# Substitutions in a minibinder against a *Bradyrhizobium* sugar-binding domain-containing protein

The target was a sugar-binding domain-containing protein from *Bradyrhizobium* sp.

Target sequence: LPFLMSSEKERDQMLRLQPIAHVRALAAKADVRLVGIGQMDQHAQILVDGFVTREELHDMMRRGAAGELTGWVFDTAGKIIDGGTNRRLTSVPPRIPAAALTVGAAVGKGKIPAIKAALKGRLINGLITDEATAAAILRG

Starting binder sequence: SYHISKIRPERTKDDDGNDVLNVRLTLTDDDGNEIIFDVRIVKDKKTGKFTARITDVKITDEDLADERPGRYVLIEN

Predicted structure:
């Protein structure tokens, strides 16, 4: 159900549907979350998958985007960015600080800024990664 | 860089009756190489606390097989 709609208007219409409201309430209650952490650069999966245009990605980068988690874009401090693509999401926002077991999974150099920001912002309280990525995170 | 491409959860119980969630996470890069993490999450039925551990890692890229893939679960209060 996590969903980046094509516009804020379409997102608002989707949220008014009763089955969507029910599913979002269940997701907000989850005791354990395993989530991917996305980079917000030219290799962003949301760009590759066609959910945003290059212009929209660049707009979020200008707003200070460091990473993305369940579609929600956050800055280098791990704060959710106001506006932009975040206005089009139907997924439940991350709880800040993470109150349940929330484990991020990400591997690779391109993910390092996003992982650092997610940890700093307390968007995750566990991390699955490889040794090389972990070492790079600890150096900085 | 790798992104999650598949998640397969399976619910079960351990010998003590604790709820267990076994999750297979598939991460894929742009070239189609995969890293597969098997993760076991246990909820202690007496305390309600969760623990998570990586129980297996598989890598399909032959060049990456010489690297020691990280299997970290970072738990913070």
């Amino acid at each position: 159900l996590p969903f980046l709609m094509s516009s804020e208007k379409e997102r608002d219409q989707m949220l008014r549907l009763q089955p969507i409201a029910h599913v979002r309430a269940l997701a907000a209650k989850a005791d354990v979350r395993l989530v991917g952490i996305g980079q917000m650069d030219q290799h962003a999966q949301i760009l590759v998958d066609g959910f945003v245009t290059r212009e929209e990605l660049h707009d979020m980068m200008r707003r200070g985007a460091a990473g993305e988690l369940t579609g929600w874009v956050f800055d280098t401090a791990g704060k959710i960015i106001d506006g932009g693509t975040n206005r089009r999401l139907t997924s439940v926002p991350p709880r800040i600080p993470a109150a349940a077991l929330t484990v991020g999974a990400a591997v690779g150099k391109g993910k390092i800024p996003a992982i650092k920001a997610a940890l700093k912002g307390r968007l995750i309280n566990g991390l699955i990664t490889d040794e090389a990525t972990a070492a790079a995170i600890l150096r900085g | 860089s790798y992104h999650i491409s598949k998640i397969r959860p399976e619910r079960t119980k351990d010998d003590d009756g604790n709820d267990v969630l076994n999750v297979r996470l598939t991460l894929t890069d742009d070239d189609g190489n995969e890293i597969i993490f098997d993760v076991r999450i246990v909820k202690d039925k007496k305390t309600g606390k969760f623990t998570a551990r990586i129980t297996d890692v598989k890598i399909t890229d032959e060049d990456l097989a010489d690297e020691r893939p990280g299997r970290y679960v970072l738990i913070e209060n």

All structures and binding outcomes described here were computed, not measured.

## Lysine 43 to alanine and valine 73 to alanine

This design ranked lower than the starting binder, which remained the reference for comparison. Binder Lys43, on strand 3, had formed a salt bridge with target Asp31, whereas Val73, on strand 5, had only grazed target Leu127 and Ile128. Neither alanine held a contact. The lost charge pair was the likelier cause, although the substitutions were not separated.

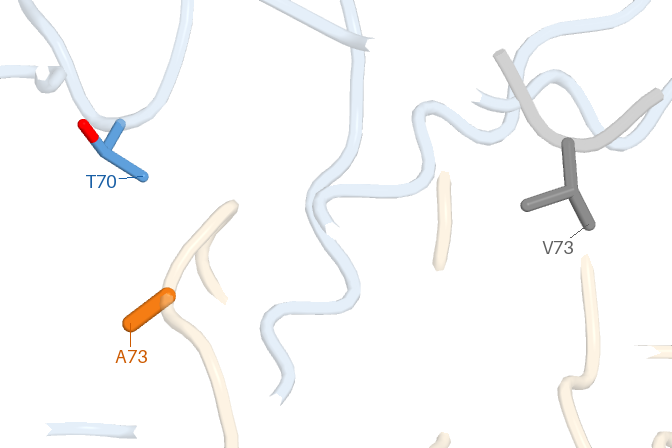
Valine 73 to alanine near target Thr70, with the old binder overlaid on the new pose (old side chain gray, new orange, target blue). Dashes in these pictures mark polar contacts in a single prediction; the description keeps to bonds found in a majority of the models.

## Valine 23 to leucine

Leucine here was predicted to impair binding severely and was discarded. Binder Val23, on strand 2, had rested against target Leu34, and the new design could not be placed reliably on the target. The site may have had no room for a longer side chain.

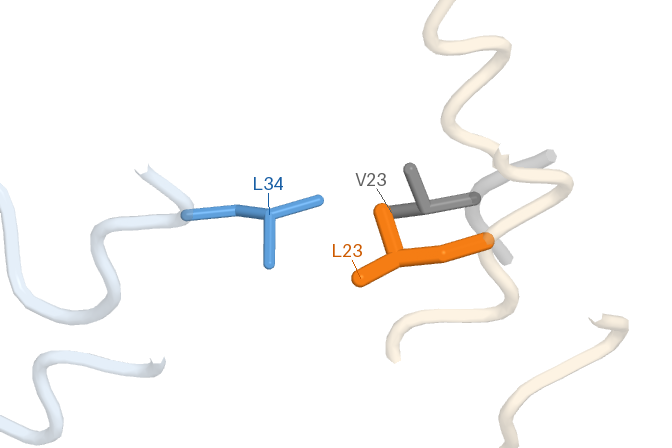
Valine 23 to leucine beside target Leu34.

## Leucine 64 to tyrosine and valine 73 to tyrosine

The two tyrosines ranked higher, giving a new reference. In a binder loop where leucine had made no lasting contact, Tyr64 hydrogen-bonded to target Asp130. Binder Tyr73 lay against target Thr129 and Ala134 and formed a backbone hydrogen bond with Leu127, suggesting that strand 5 now paired with a target strand. Either substitution could have supplied the gain.

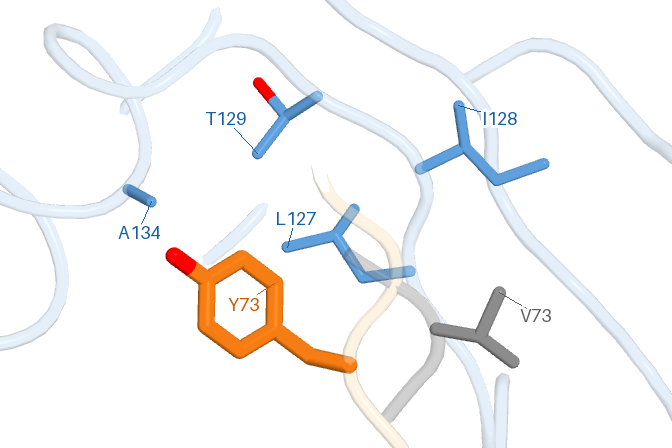
Valine 73 to tyrosine with target Leu127, Ile128, Thr129 and Ala134.

## Asparagine 77 to phenylalanine

This substitution was predicted to improve binding and was carried forward. The binder's terminal asparagine had only brushed target Arg122. Phenylalanine settled against target Leu119, Asn125 and Gly126 and bonded backbone to backbone with Asn125. The pose shifted, and the backbone of binder Arg71 exchanged target Thr129 for Glu131. The ring probably anchored the end of strand 5 by covering nonpolar surface.

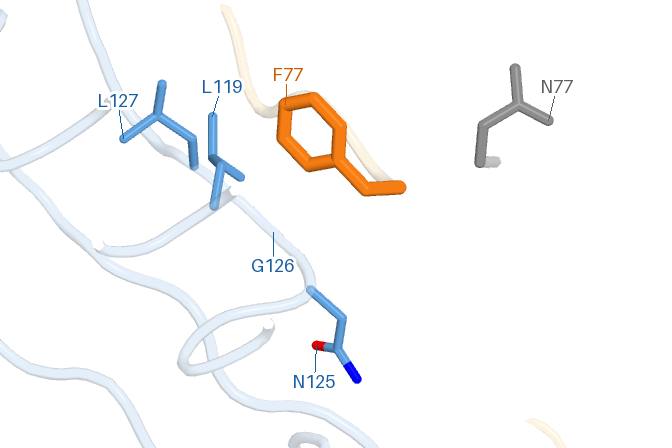
Asparagine 77 to phenylalanine with target Leu119 and Asn125 to Leu127, the old binder overlaid on the new pose.

## Proline 9 to tyrosine and leucine 74 to arginine

The pair ranked far lower and was rejected. Binder position 9, on strand 1, held no contact with either side chain. On strand 5, Leu74 had packed against target Ile128, but arginine only skimmed target Asn125 to Leu127, and binder Phe77 lost its backbone bond. Putting a charge on a hydrophobic patch was the more plausible culprit.

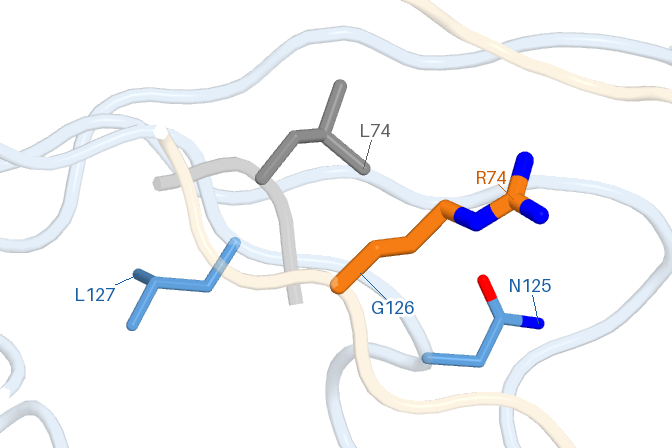
Leucine 74 to arginine with target Asn125, Gly126 and Leu127, the old binder overlaid on the new pose.

## Arginine 11 to lysine

Lysine left the ranking essentially unchanged, so arginine stayed. Neither side chain at this strand 1 position engaged the target steadily, and the positive charge was conserved.

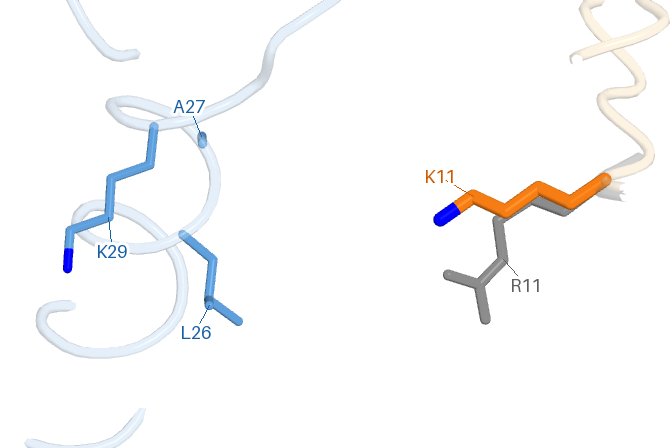
Arginine 11 to lysine with target Leu26, Ala27 and Lys29.

## Aspartate 30 to asparagine and glutamate 76 to leucine

Together these were predicted to improve binding, and the design became the reference. Unlike aspartate, Asn30 hydrogen-bonded from its binder loop to target Gln45. On strand 5, Leu76 touched target Asn125 and Gly126 as lightly as glutamate had, and also brushed Leu101. Binder Leu21 gained contact with target Val32, while binder Tyr2 lost a backbone bond to target Val107. The new hydrogen bond or the removal of two negative charges may have helped.

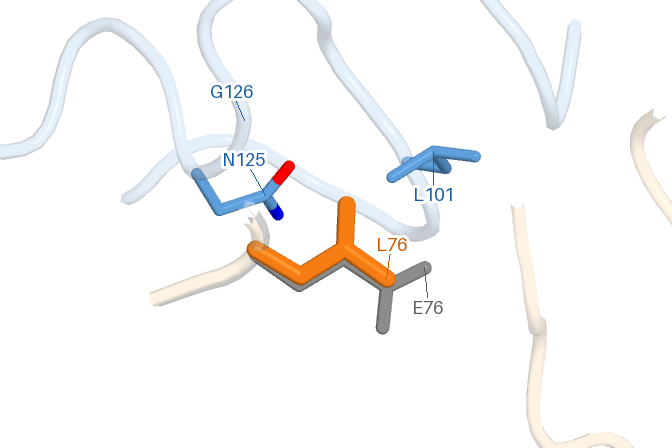
Glutamate 76 to leucine near target Leu101, Asn125 and Gly126.

## Tyrosine 72 to proline

Proline ranked lower and was not kept. Binder Tyr72, on strand 5, had leaned on target Asp130, whereas proline scarcely reached that residue or Thr129. Its smaller surface and constrained backbone probably suited the paired strand poorly.

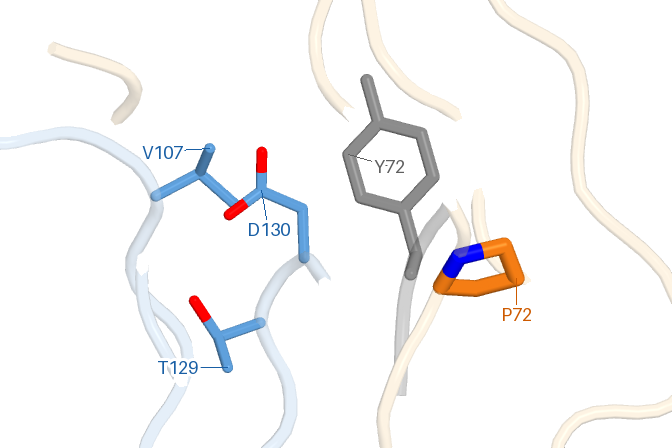
Tyrosine 72 to proline with target Val107, Thr129 and Asp130.

## Asparagine 30 to tryptophan and phenylalanine 77 to leucine

These substitutions were predicted to impair binding, and the reference stood. Binder Trp30 lost the hydrogen bond to target Gln45. Binder Leu77 kept its backbone bond and packing with target Asn125 but no longer covered Leu119, Gly126 or Leu127. Either loss could explain the decline.

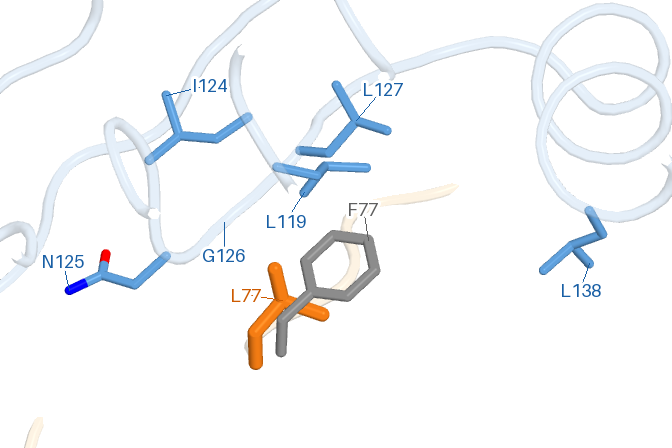
Phenylalanine 77 to leucine with target Leu119, Ile124 to Leu127, and Leu138.

## Phenylalanine 50 to tyrosine and arginine 71 to histidine

The design ranked about level with the reference and was not adopted. On binder strand 4, Tyr50 preserved the ring's packing against target Val32, Ala100 and Leu101, and hydrogen-bonded to Asp31 instead of resting on it. In the loop before strand 5, His71 lost the packing against target Glu131 but retained the backbone bond.

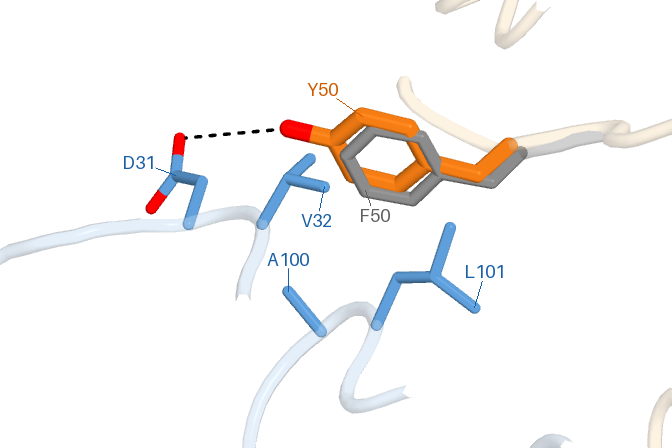
Phenylalanine 50 to tyrosine with target Asp31, Val32, Ala100 and Leu101.

## Leucine 25 to phenylalanine

Predicted binding hardly changed, and leucine was retained. From binder strand 2, phenylalanine pressed against target Leu34, Ala105 and Ile128, which leucine had only grazed. However, binder Ile4 lost contact with target Val35 and Ala105, so the larger ring may merely have redistributed the packing.

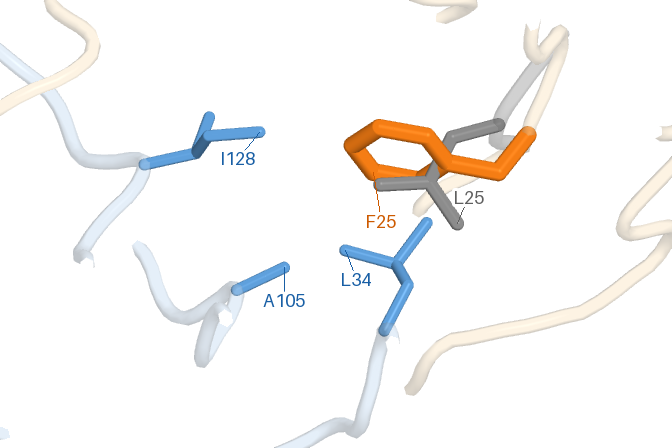
Leucine 25 to phenylalanine with target Leu34, Ala105 and Ile128.

## Tyrosine 2 to leucine and tyrosine 72 to asparagine

Replacing both tyrosines gave a much lower ranking, so neither substitution was kept. In the binder's N-terminal loop, Leu2 preserved the packing against target Val107 and the backbone's bond to target Lys111. Binder Asn72 made only glancing contact around target Asp130, and neighbouring Arg71 lost its packing against target Glu131. As with proline, the missing ring at position 72 was suspect, although position 2 may have contributed.

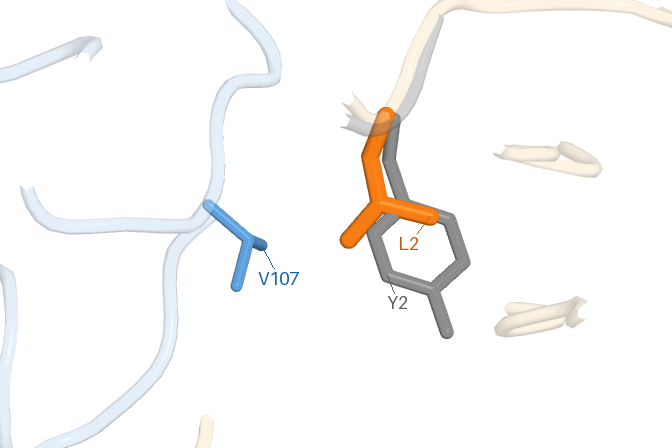
Tyrosine 2 to leucine beside target Val107.

## Tyrosine 2 to phenylalanine and phenylalanine 50 to leucine

This combination made no appreciable difference, leaving the reference in place. Binder Phe2 kept the contacts with target Val107 and Lys111, and binder Leu50 still covered target Asp31, Val32, Ala100 and Leu101. The hydroxyl at position 2 and aromaticity at position 50 both appeared dispensable.

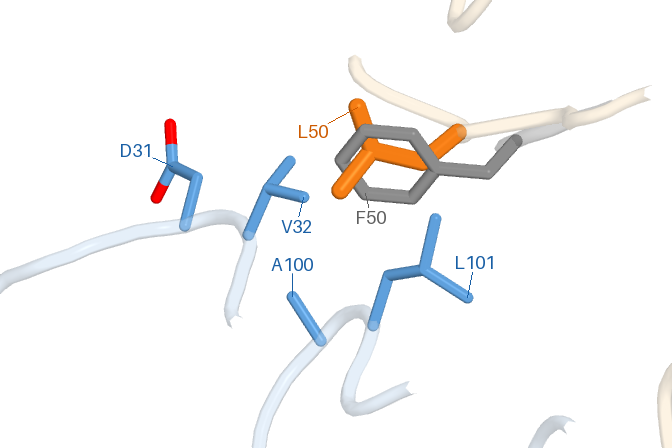
Phenylalanine 50 to leucine with target Asp31, Val32, Ala100 and Leu101.

## Phenylalanine 50 to tyrosine

Alone, this substitution also ranked about the same and was set aside. Binder Tyr50 again kept the hydrophobic packing and hydrogen-bonded to target Asp31. That bond may only have repaid the cost of stripping water from two polar groups.

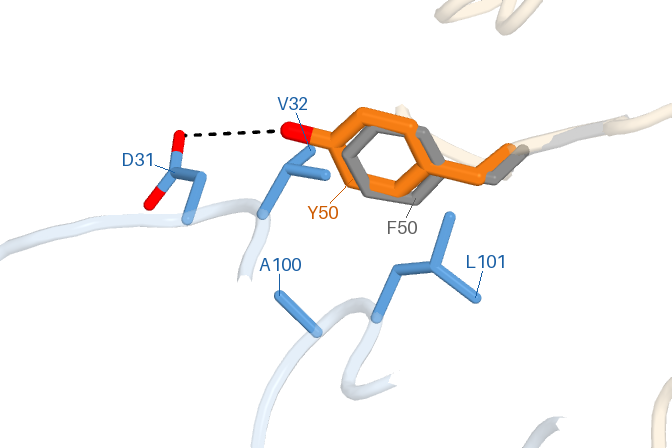
Phenylalanine 50 to tyrosine among target Asp31, Val32, Ala100 and Leu101.

## Arginine 71 to lysine and tyrosine 73 to tryptophan

Predicted binding stayed similar, and the reference was kept. Binder Lys71 reproduced arginine's contacts with target Glu131. Binder Tyr73 by now bonded to the backbone of target Thr129 and lay against Glu131; tryptophan did both and also reached target Ala134 and Leu138. The added helix contacts brought no evident benefit.

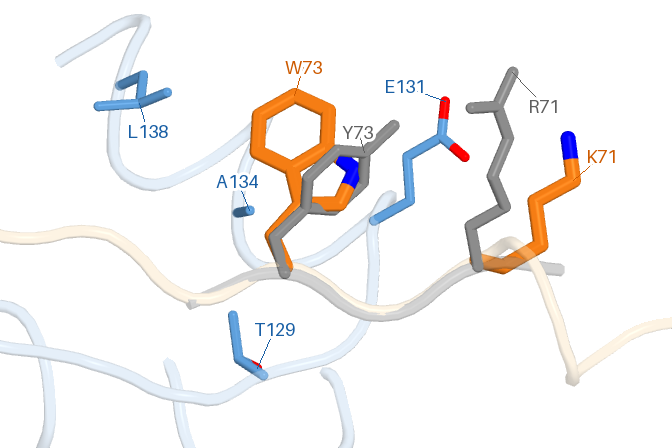
Tyrosine 73 to tryptophan and arginine 71 to lysine with target Thr129, Glu131, Ala134 and Leu138.

## Tyrosine 73 to serine

Serine ranked roughly alongside the reference and did not replace it. Binder Ser73 gave up the packing against target Glu131 but held the backbone bond with Thr129. In this pose, the position seemed to act mainly through its backbone.

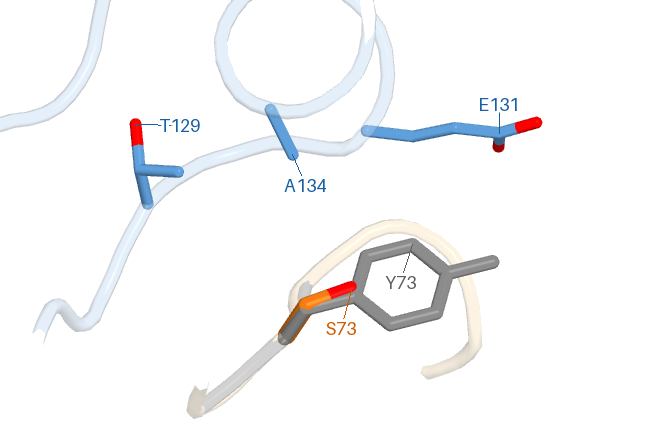
Tyrosine 73 to serine with target Thr129, Glu131 and Ala134.

## Phenylalanine 37 to tryptophan and phenylalanine 50 to valine

The pair was predicted to impair binding greatly and was dropped. On binder strand 3, Trp37 kept the contact with target Ile128 and added Val107 and Thr129. Binder Val50 barely reached target Val32 and Leu101, while binder Leu21, Leu27 and Asn30 each lost a contact. Valine may have been too short, or tryptophan may have displaced its neighbours.

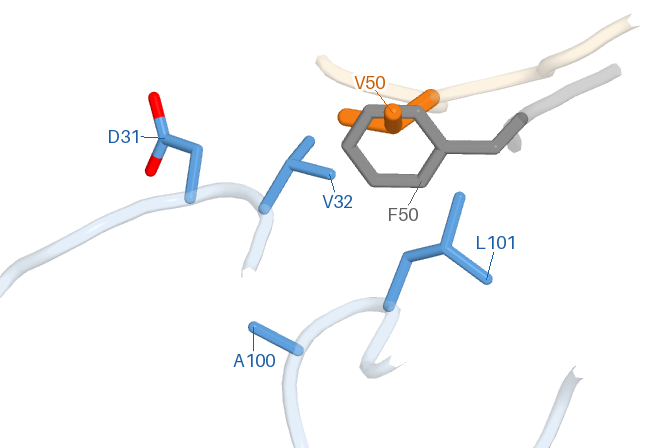
Phenylalanine 50 to valine with target Asp31, Val32, Ala100 and Leu101.

## The final design and what the target favors

The best design ranked far higher than the start. It combined leucine 64 to tyrosine, valine 73 to tyrosine, asparagine 77 to phenylalanine, aspartate 30 to asparagine and glutamate 76 to leucine.

Final binder sequence: SYHISKIRPERTKDDDGNDVLNVRLTLTDNDGNEIIFDVRIVKDKKTGKFTARITDVKITDEDYADERPGRYYLILF

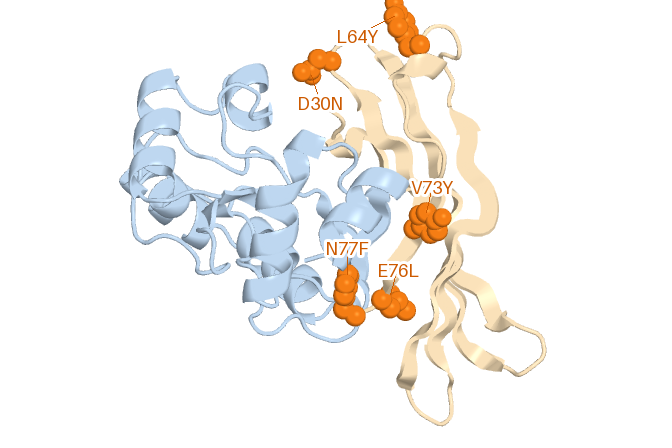
The final complex, with the target pale blue, the binder pale orange and substituted side chains as orange spheres.

The predictions favored backbone pairing from binder positions 71, 73, 75 and 77 to target Glu131, Thr129, Leu127 and Asn125, respectively. Along this stretch they preferred aromatic rings at binder positions 72 and 77 and a hydrophobic residue at 74, while 71 and 73 tolerated variety.

Elsewhere, the favored binder placed valine at 23 against target Leu34, and phenylalanine, tyrosine or leucine at 50 over target Val32 and Leu101. Binder Ile4, Leu27 and Phe37 added nonpolar packing. Polar contacts joined binder Lys43 to target Asp31, and binder His3 and Asn30 to target Gln45.

The predictions argued directly against leucine at binder position 23 and proline at 72. Paired substitutions also cast doubt on alanine at 43, arginine at 74, asparagine at 72, leucine at 77, valine at 50 and tryptophan at 30 or 37. Extra contacts alone did not reliably improve predicted binding.